Designing a minibinder against a DinB family protein

A phenylalanine on a short helix stands out at this site, flanked by a serine and a tyrosine, with an arginine and several histidines nearby. The target is a DinB family protein from Bacteroidota, possibly a single domain of it, and the binder is a 66-residue helical miniprotein. All structures and binding changes here are computed by a model, not measured.

Target sequence: MKNFTDSRPKPNEYNSFYKGYIDQVKDDDFYQALSDALTSIVAFYKNIPAGKWEHRYAPDKWTIKELLLHIIDAERIFACRALRIARNDMTPLPAFDESKYTPASKANLRTPGSLIEEYIAVRESTLHLFKYMDDEAIGRIGIASDSPASPRALGFIIAGHELHHVNIIKERYLLQTP

Starting binder: MARRKADVTPEDERRARELVRRLMRGDASAKDELDALGERLFPDFPEQAISFQRAAIETVREERRR

Co-folded model of the target and the binder:
Amino acid sequence: MKNFTDSRPKPNEYNSFYKGYIDQVKDDDFYQALSDALTSIVAFYKNIPAGKWEHRYAPDKWTIKELLLHIIDAERIFACRALRIARNDMTPLPAFDESKYTPASKANLRTPGSLIEEYIAVRESTLHLFKYMDDEAIGRIGIASDSPASPRALGFIIAGHELHHVNIIKERYLLQTP
Amino acid sequence: MARRKADVTPEDERRARELVRRLMRGDASAKDELDALGERLFPDFPEQAISFQRAAIETVREERRR
């Protein structure tokens, strides 16, 4: 079976507000980017100093725990959209308010280890979902948040959204040591 | 970084509606301005930026149906 993750989504497969996340993924293979995160990005999370996990670089900003759980929550939602569209379910899928999930999640009550375990489990599920999609399914265009979406675009969005936030952690949370 | 969505003012909403009206009149440059407004108001919240732009479009469409 051909590798269906090796071409980039066309502009009609996503809303322009997601282009920045897609552009974070430099090569044409979002599946490889998602898979590589289980080694390189998991290692990055495991090496975050224990004292930084509840750091906020400004009073109105999330902690690293809140940000990681936001990445996990968004991946679940994007993967669910990808699943439904891949299965030819053309029901318009609802938006979600990213800013409401984090306070309700109570992420700061979690340990870093439990968050990293959940991240790994969700990513492994996402990889299984995409691994066996064919050309027809991965390019199918449905509606999410009143916008076009394809499973291909959603795969890039999952990868790029994480890369975007990992860069924020590095630049905003960790560079202001000690 | 990830932060709560910005407070949207009535002036922001009026600006969004004016940009939608320009777009419907064929002024293609209004699209870039509308996208820039959404990105300014919701820099880490693409779903909220989409929702904001959609609300402006629907409001202008309802005006035209009257």

That phenylalanine is the target's Phe17, which the binder approaches with its second and third helices. Every substitution is in the binder, and each round modifies the running best and is compared with it.

What do D35P and E47R do? Together they are predicted to be strongly deleterious, and no reliable pose emerges. Binder Asp35 hydrogen-bonds to target Ser16, while binder Glu47 forms a salt bridge with target Arg81. Proline may disrupt the second helix, and the new arginine would face a like charge. The starting design stays.

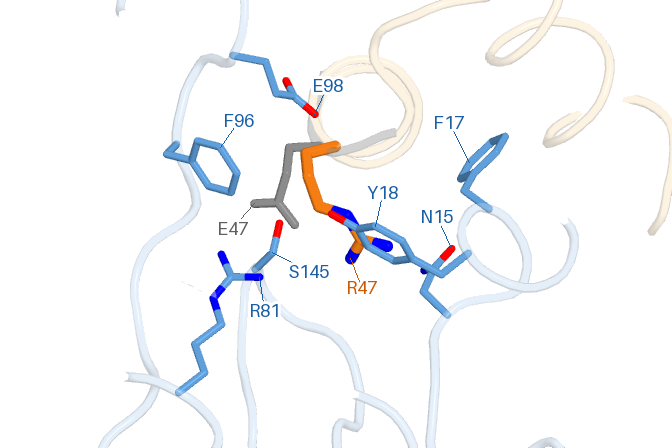
E47R overlaid on the earlier pose near Tyr18, Arg81 and Ser145, with the old side chain gray, the new one orange and target residues blue. Only one of the repeated predictions is pictured each time, with dashes for its possible hydrogen bonds; the text follows the consensus of the predictions, so the two can differ.

How do K5H, F45D and Q48N fare? They are predicted to destabilize the complex severely, leaving its arrangement uncertain, and are dropped. Binder Lys5 pairs with target Asp97, Phe45 rests on target Trp62, Glu98 and Ser99, and Gln48 reaches the backbone of target Phe96. Placing an aspartate beside Glu98 is one plausible cost.

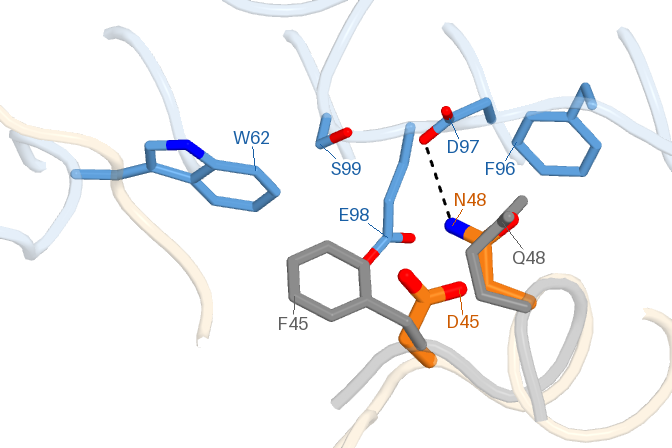
Q48N and F45D with target Trp62, Phe96, Asp97, Glu98 and Ser99.

What about D35K, E39N and R54M? The set is predicted to be deleterious and is not kept. Binder Lys35 touches target Ser16 and Phe17 but lacks the aspartate's hydrogen bond, Asn39 stays against Phe17, and Met54 gives up the salt bridge to target Asp146. The lost polar contacts may explain the decline.

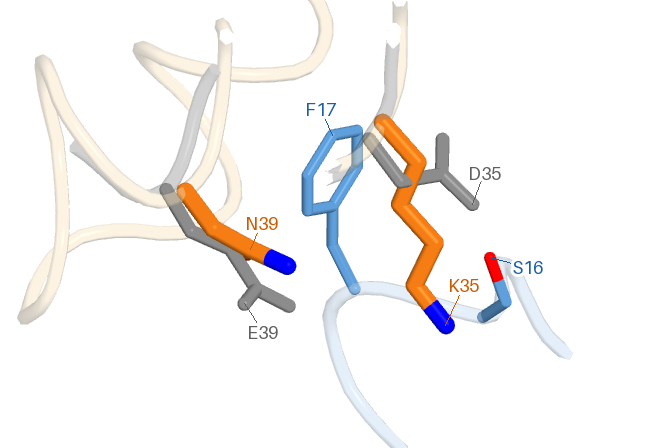
D35K and E39N beside target Ser16 and Phe17.

What happens with E39D and P46W? The prediction is strongly deleterious, with no trustworthy pose, so both are discarded. Binder Glu39 lies against target Phe17, and Pro46 nestles among Phe17, Tyr18 and Tyr21 at the start of the third helix. Tryptophan may be too large for that aromatic niche.

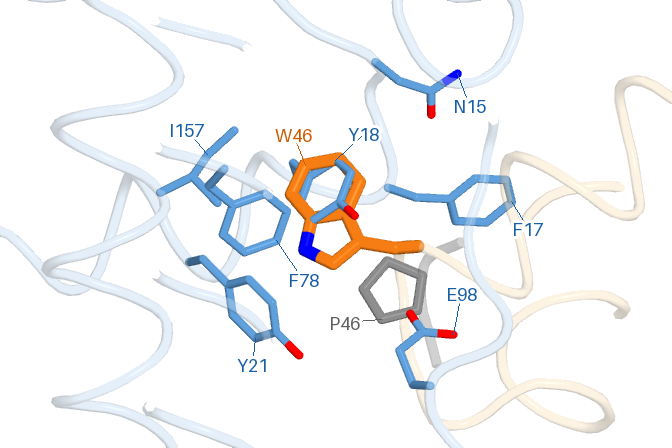
P46W overlaid on the earlier pose among target Phe17, Tyr18 and Tyr21.

How does the binder respond to F45M and A56G? The pair is predicted to be beneficial and becomes the running best. Binder Met45 keeps the contacts with target Glu98 and Ser99 but not Trp62, while neighboring Asp44 now leans on target His164. Position 56 has no lasting target contact either way. A flexible methionine may fit the loop better, though the two substitutions are not separated.

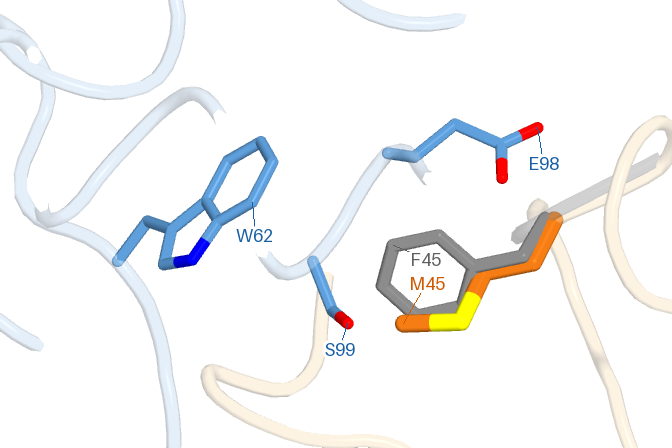
F45M with target Trp62, Glu98 and Ser99.

What does E47Q do alone? It is predicted to destabilize the complex greatly, gives no dependable pose and is dropped. Besides pairing with target Arg81, binder Glu47 hydrogen-bonds to Tyr18, Ser145 and the Phe96 backbone. Glutamine has nearly the same shape, so the charged carboxylate appears to be what matters.

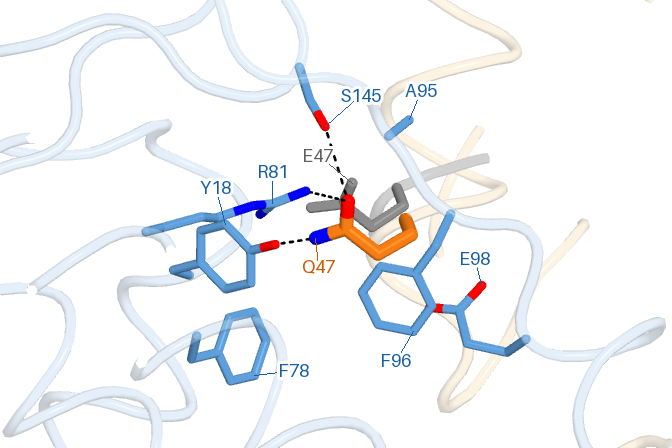
E47Q with target Tyr18, Arg81, Phe96 and Ser145.

And I50M? It is predicted to be neutral, so isoleucine stays. Binder Met50 covers target Asn15, Phe17 and Tyr18 as before and also reaches Ser145. This patch seems to accept either hydrophobic side chain.

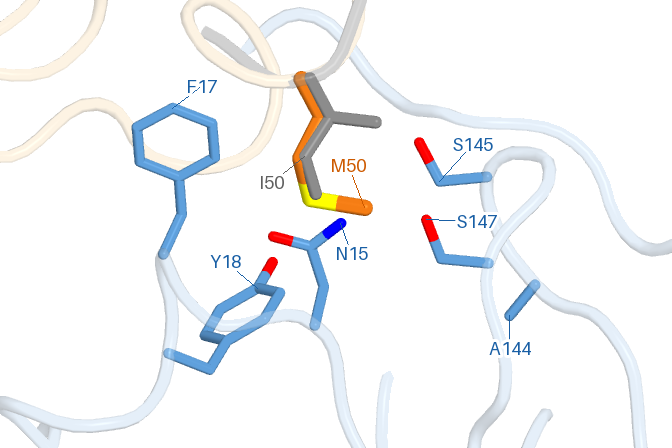
I50M against target Asn15, Phe17, Tyr18 and Ser145.

What comes of R3Q, M45R and E47L? A large destabilization is predicted, with no credible pose, and none is retained. Binder Arg3 lies along the target loop around Asp60, and Met45 sits against target Glu98 and Ser99. Leucine at 47 cannot pair with target Arg81, which may be reason enough given the E47Q result.

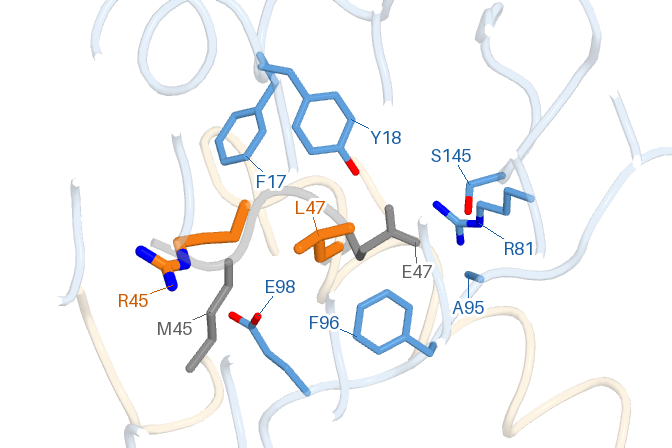
E47L and M45R with target Tyr18, Arg81, Phe96 and Glu98.

Where do I50V and Q53R lead? They are predicted to be highly deleterious, and the binder cannot be placed reliably. Binder Ile50 and Gln53 both touch target Phe17. Valine offers less surface and arginine adds bulk and charge, so either could disturb that fit. The running best is unchanged.

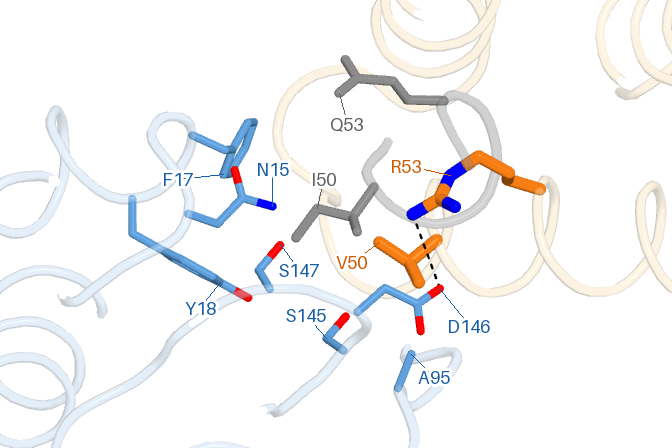
I50V and Q53R near target Asn15, Phe17 and Tyr18.

What is the effect of K31E, D35N and E39Q? This trio is predicted to stabilize the complex and is carried forward. Binder Glu31 hydrogen-bonds to target Ser16, which the lysine only grazed. Asn35 bonds to both the side chain and backbone of Ser16 and joins Gln39 against target Phe17. Neutral amides may suit an aromatic neighbor better than carboxylates do. Binder Met45 also comes to rest on target Trp62.

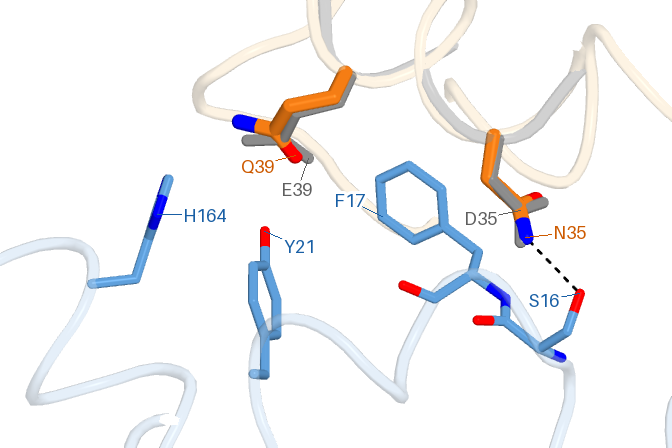
D35N and E39Q beside target Ser16 and Phe17, with the old binder overlaid on the new pose.

How do N35R and I50V compare? They are predicted to be strongly deleterious and are set aside. Binder Arg35 still touches target Phe17 but loses the hydrogen bonds to Ser16. Val50 keeps the isoleucine's partners, perhaps more loosely. Valine has now appeared in two unfavorable pairs, but never alone.

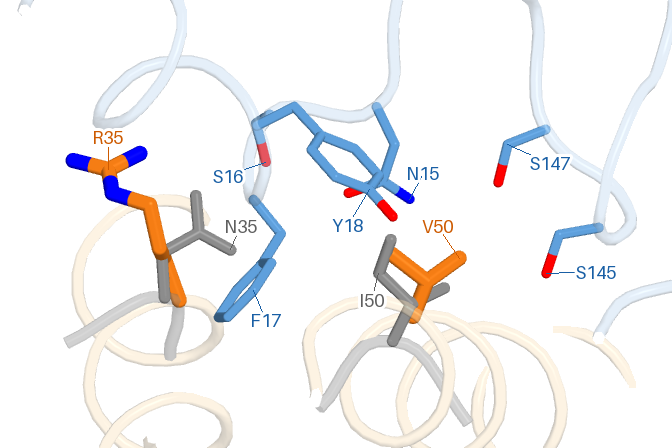
I50V and N35R with target Asn15, Ser16, Phe17 and Tyr18.

What follows from E31Q and E47M? The model predicts a much less stable complex, so both glutamates stay. Binder Gln31 scarcely reaches target Ser16. Met47 lies against target Phe78, Phe96 and Glu98 but loses the Arg81 salt bridge and the side-chain hydrogen bonds. Filling this pocket apparently cannot replace satisfying its polar groups.

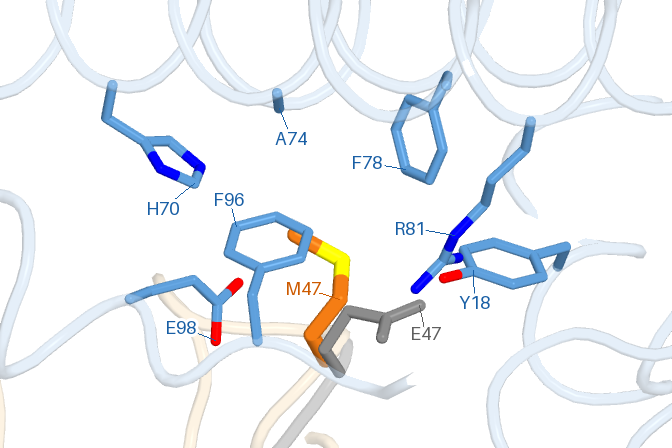
E47M with target Tyr18, Phe78, Arg81, Phe96 and Glu98.

What does G38A change? It is predicted to be beneficial and joins the running best. Binder Gly38 hardly meets target Phe17, whereas alanine's methyl group settles against it, and binder Gln53 gains a hydrogen bond to target Asn15. Alanine probably fills a small gap, and it also favors helix more than glycine does.

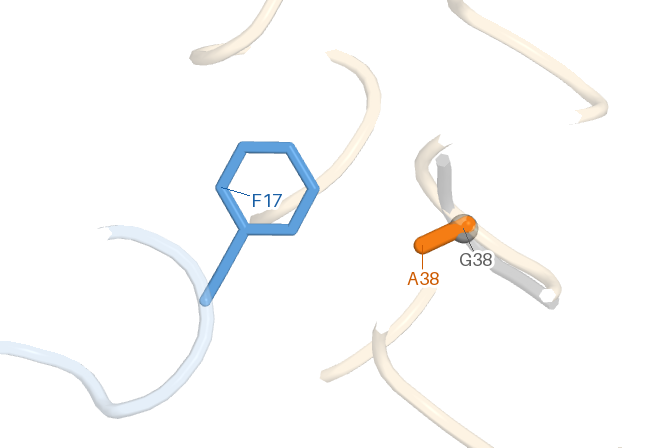
G38A beside target Phe17.

What about R4L, A38G and R54H? They are predicted to destabilize the complex and are not adopted. Binder Leu4 gains contact with target Lys61 and Trp62, and His54 hydrogen-bonds to target Ser147 and the Asp146 backbone. However, Gly38 lets go of target Phe17, and binder Asn35 loses its bond to the Ser16 backbone. Those losses may outweigh the gains.

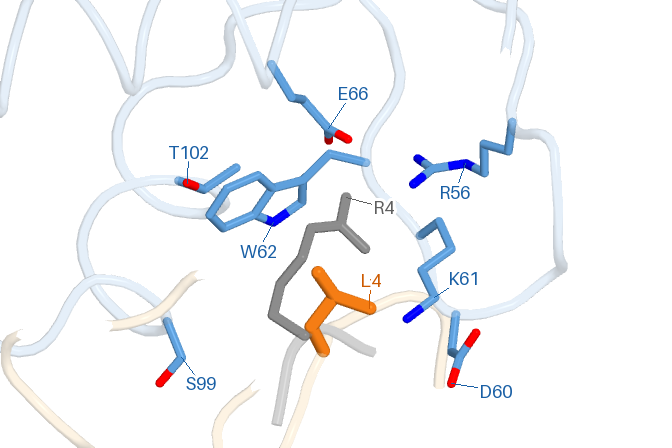
R4L near target Asp60, Lys61 and Trp62.

How do A2Y, P43R and P46K turn out? The combination is predicted to be severely deleterious, lacks a convincing pose and is dropped. Binder Ala2 is peripheral, but the Pro43 backbone bonds to target His164, and Pro46 sits among the target's aromatic rings. Replacing both prolines may loosen the turn into the third helix while crowding that niche with a charge.

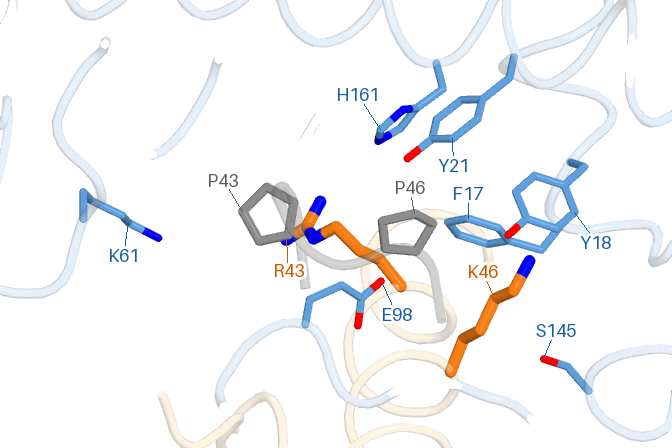
P46K and P43R overlaid on the earlier pose near target Phe17, Tyr18, Tyr21 and His161.

What do A2R and D44Q bring? They are predicted to be deleterious, leaving the running best in place. Binder Arg2 finds no steady partner. Gln44 keeps the aspartate's contacts with target Trp62 and His165 but trades a backbone hydrogen bond with His70 for a bond to Tyr173. The contacts do not clearly explain the decline.

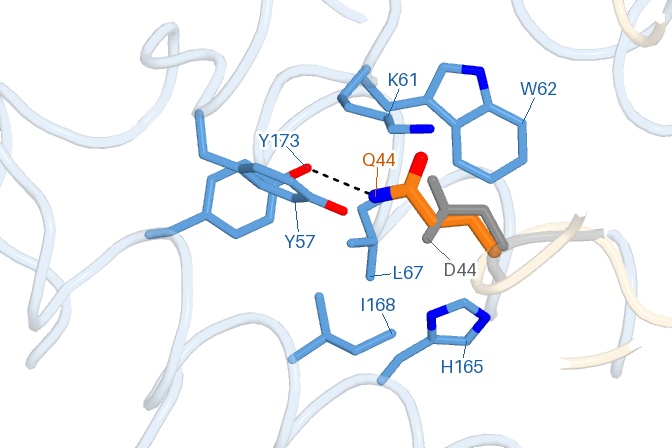
D44Q with target Trp62, His165 and Tyr173.

What happens with M45A? Destabilization is predicted, so methionine stays. Binder Ala45 touches only target Glu98, giving up Trp62 and Ser99, and binder Gln48 loses its bond to the target's Phe96 backbone. Although binder Arg54 regains its salt bridge with target Asp146, position 45 seems to need more reach than alanine has.

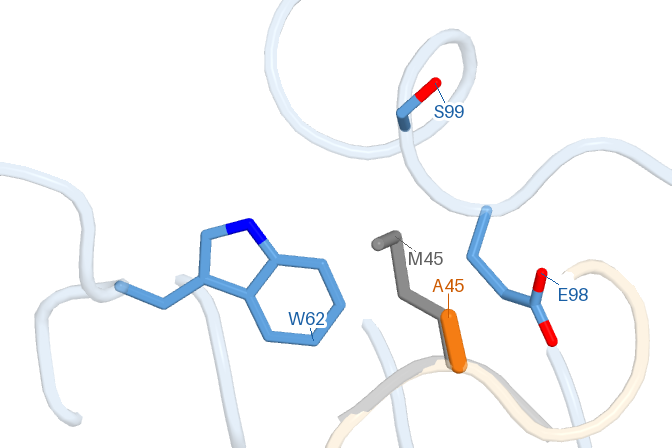
M45A with target Trp62, Glu98 and Ser99.

How do N35F and D44F fare? They are predicted to be strongly deleterious and are not kept. The pose shifts, with binder Phe44 leaving target Trp62 and His165 for Gly20, Tyr21 and His164. Phe35 touches target Ser16 and Phe17 without hydrogen bonding, and binder Glu31 loses Ser16 as well. The added rings may push the binder off its polar contacts.

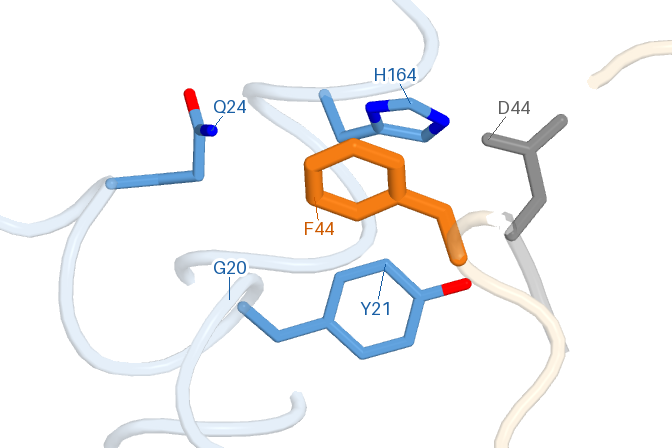
D44F near target Gly20, Tyr21 and His164, with the old binder overlaid on the new pose.

Which design comes out best overall? It carries K31E, D35N, G38A, E39Q, F45M and A56G. Its modelled interface is confident, and it is predicted to be far more favorable than the start.

Final binder: MARRKADVTPEDERRARELVRRLMRGDASAEDELNALAQRLFPDMPEQAISFQRAGIETVREERRR

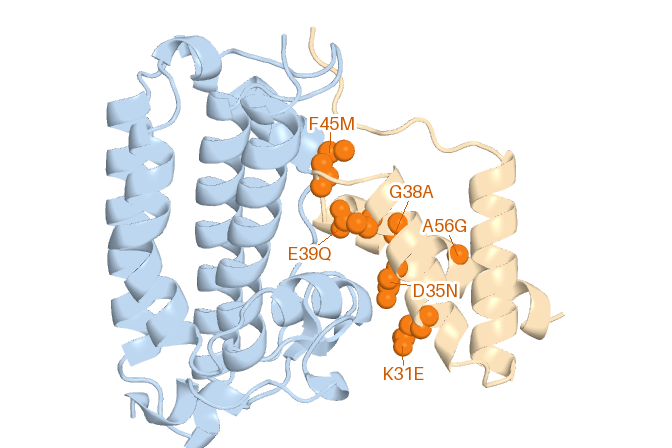
The final complex, with the target pale blue, the binder pale orange and the changed side chains as orange spheres.

What does this target want from a binder? The predictions most clearly favor glutamate at binder position 47, facing target Arg81, Tyr18 and Ser145, where even glutamine is very costly. Around target Phe17 they favor close, mostly uncharged packing: alanine at 38, glutamine at 39, proline at 46 and isoleucine or methionine at 50. Target Ser16 is best served by hydrogen-bonding partners, with glutamate at 31 and asparagine at 35. In the binder's connecting loop, they favor keeping Pro43 and Asp44, with methionine at 45 spanning target Trp62, Glu98 and Ser99.

The predictions argue against removing the charge at 47, shrinking 45 to alanine or leaving glycine at 38. They also disfavor bulky or positive side chains at 35 and 46, larger ones at 44 and valine at 50, though that evidence comes only from combined substitutions.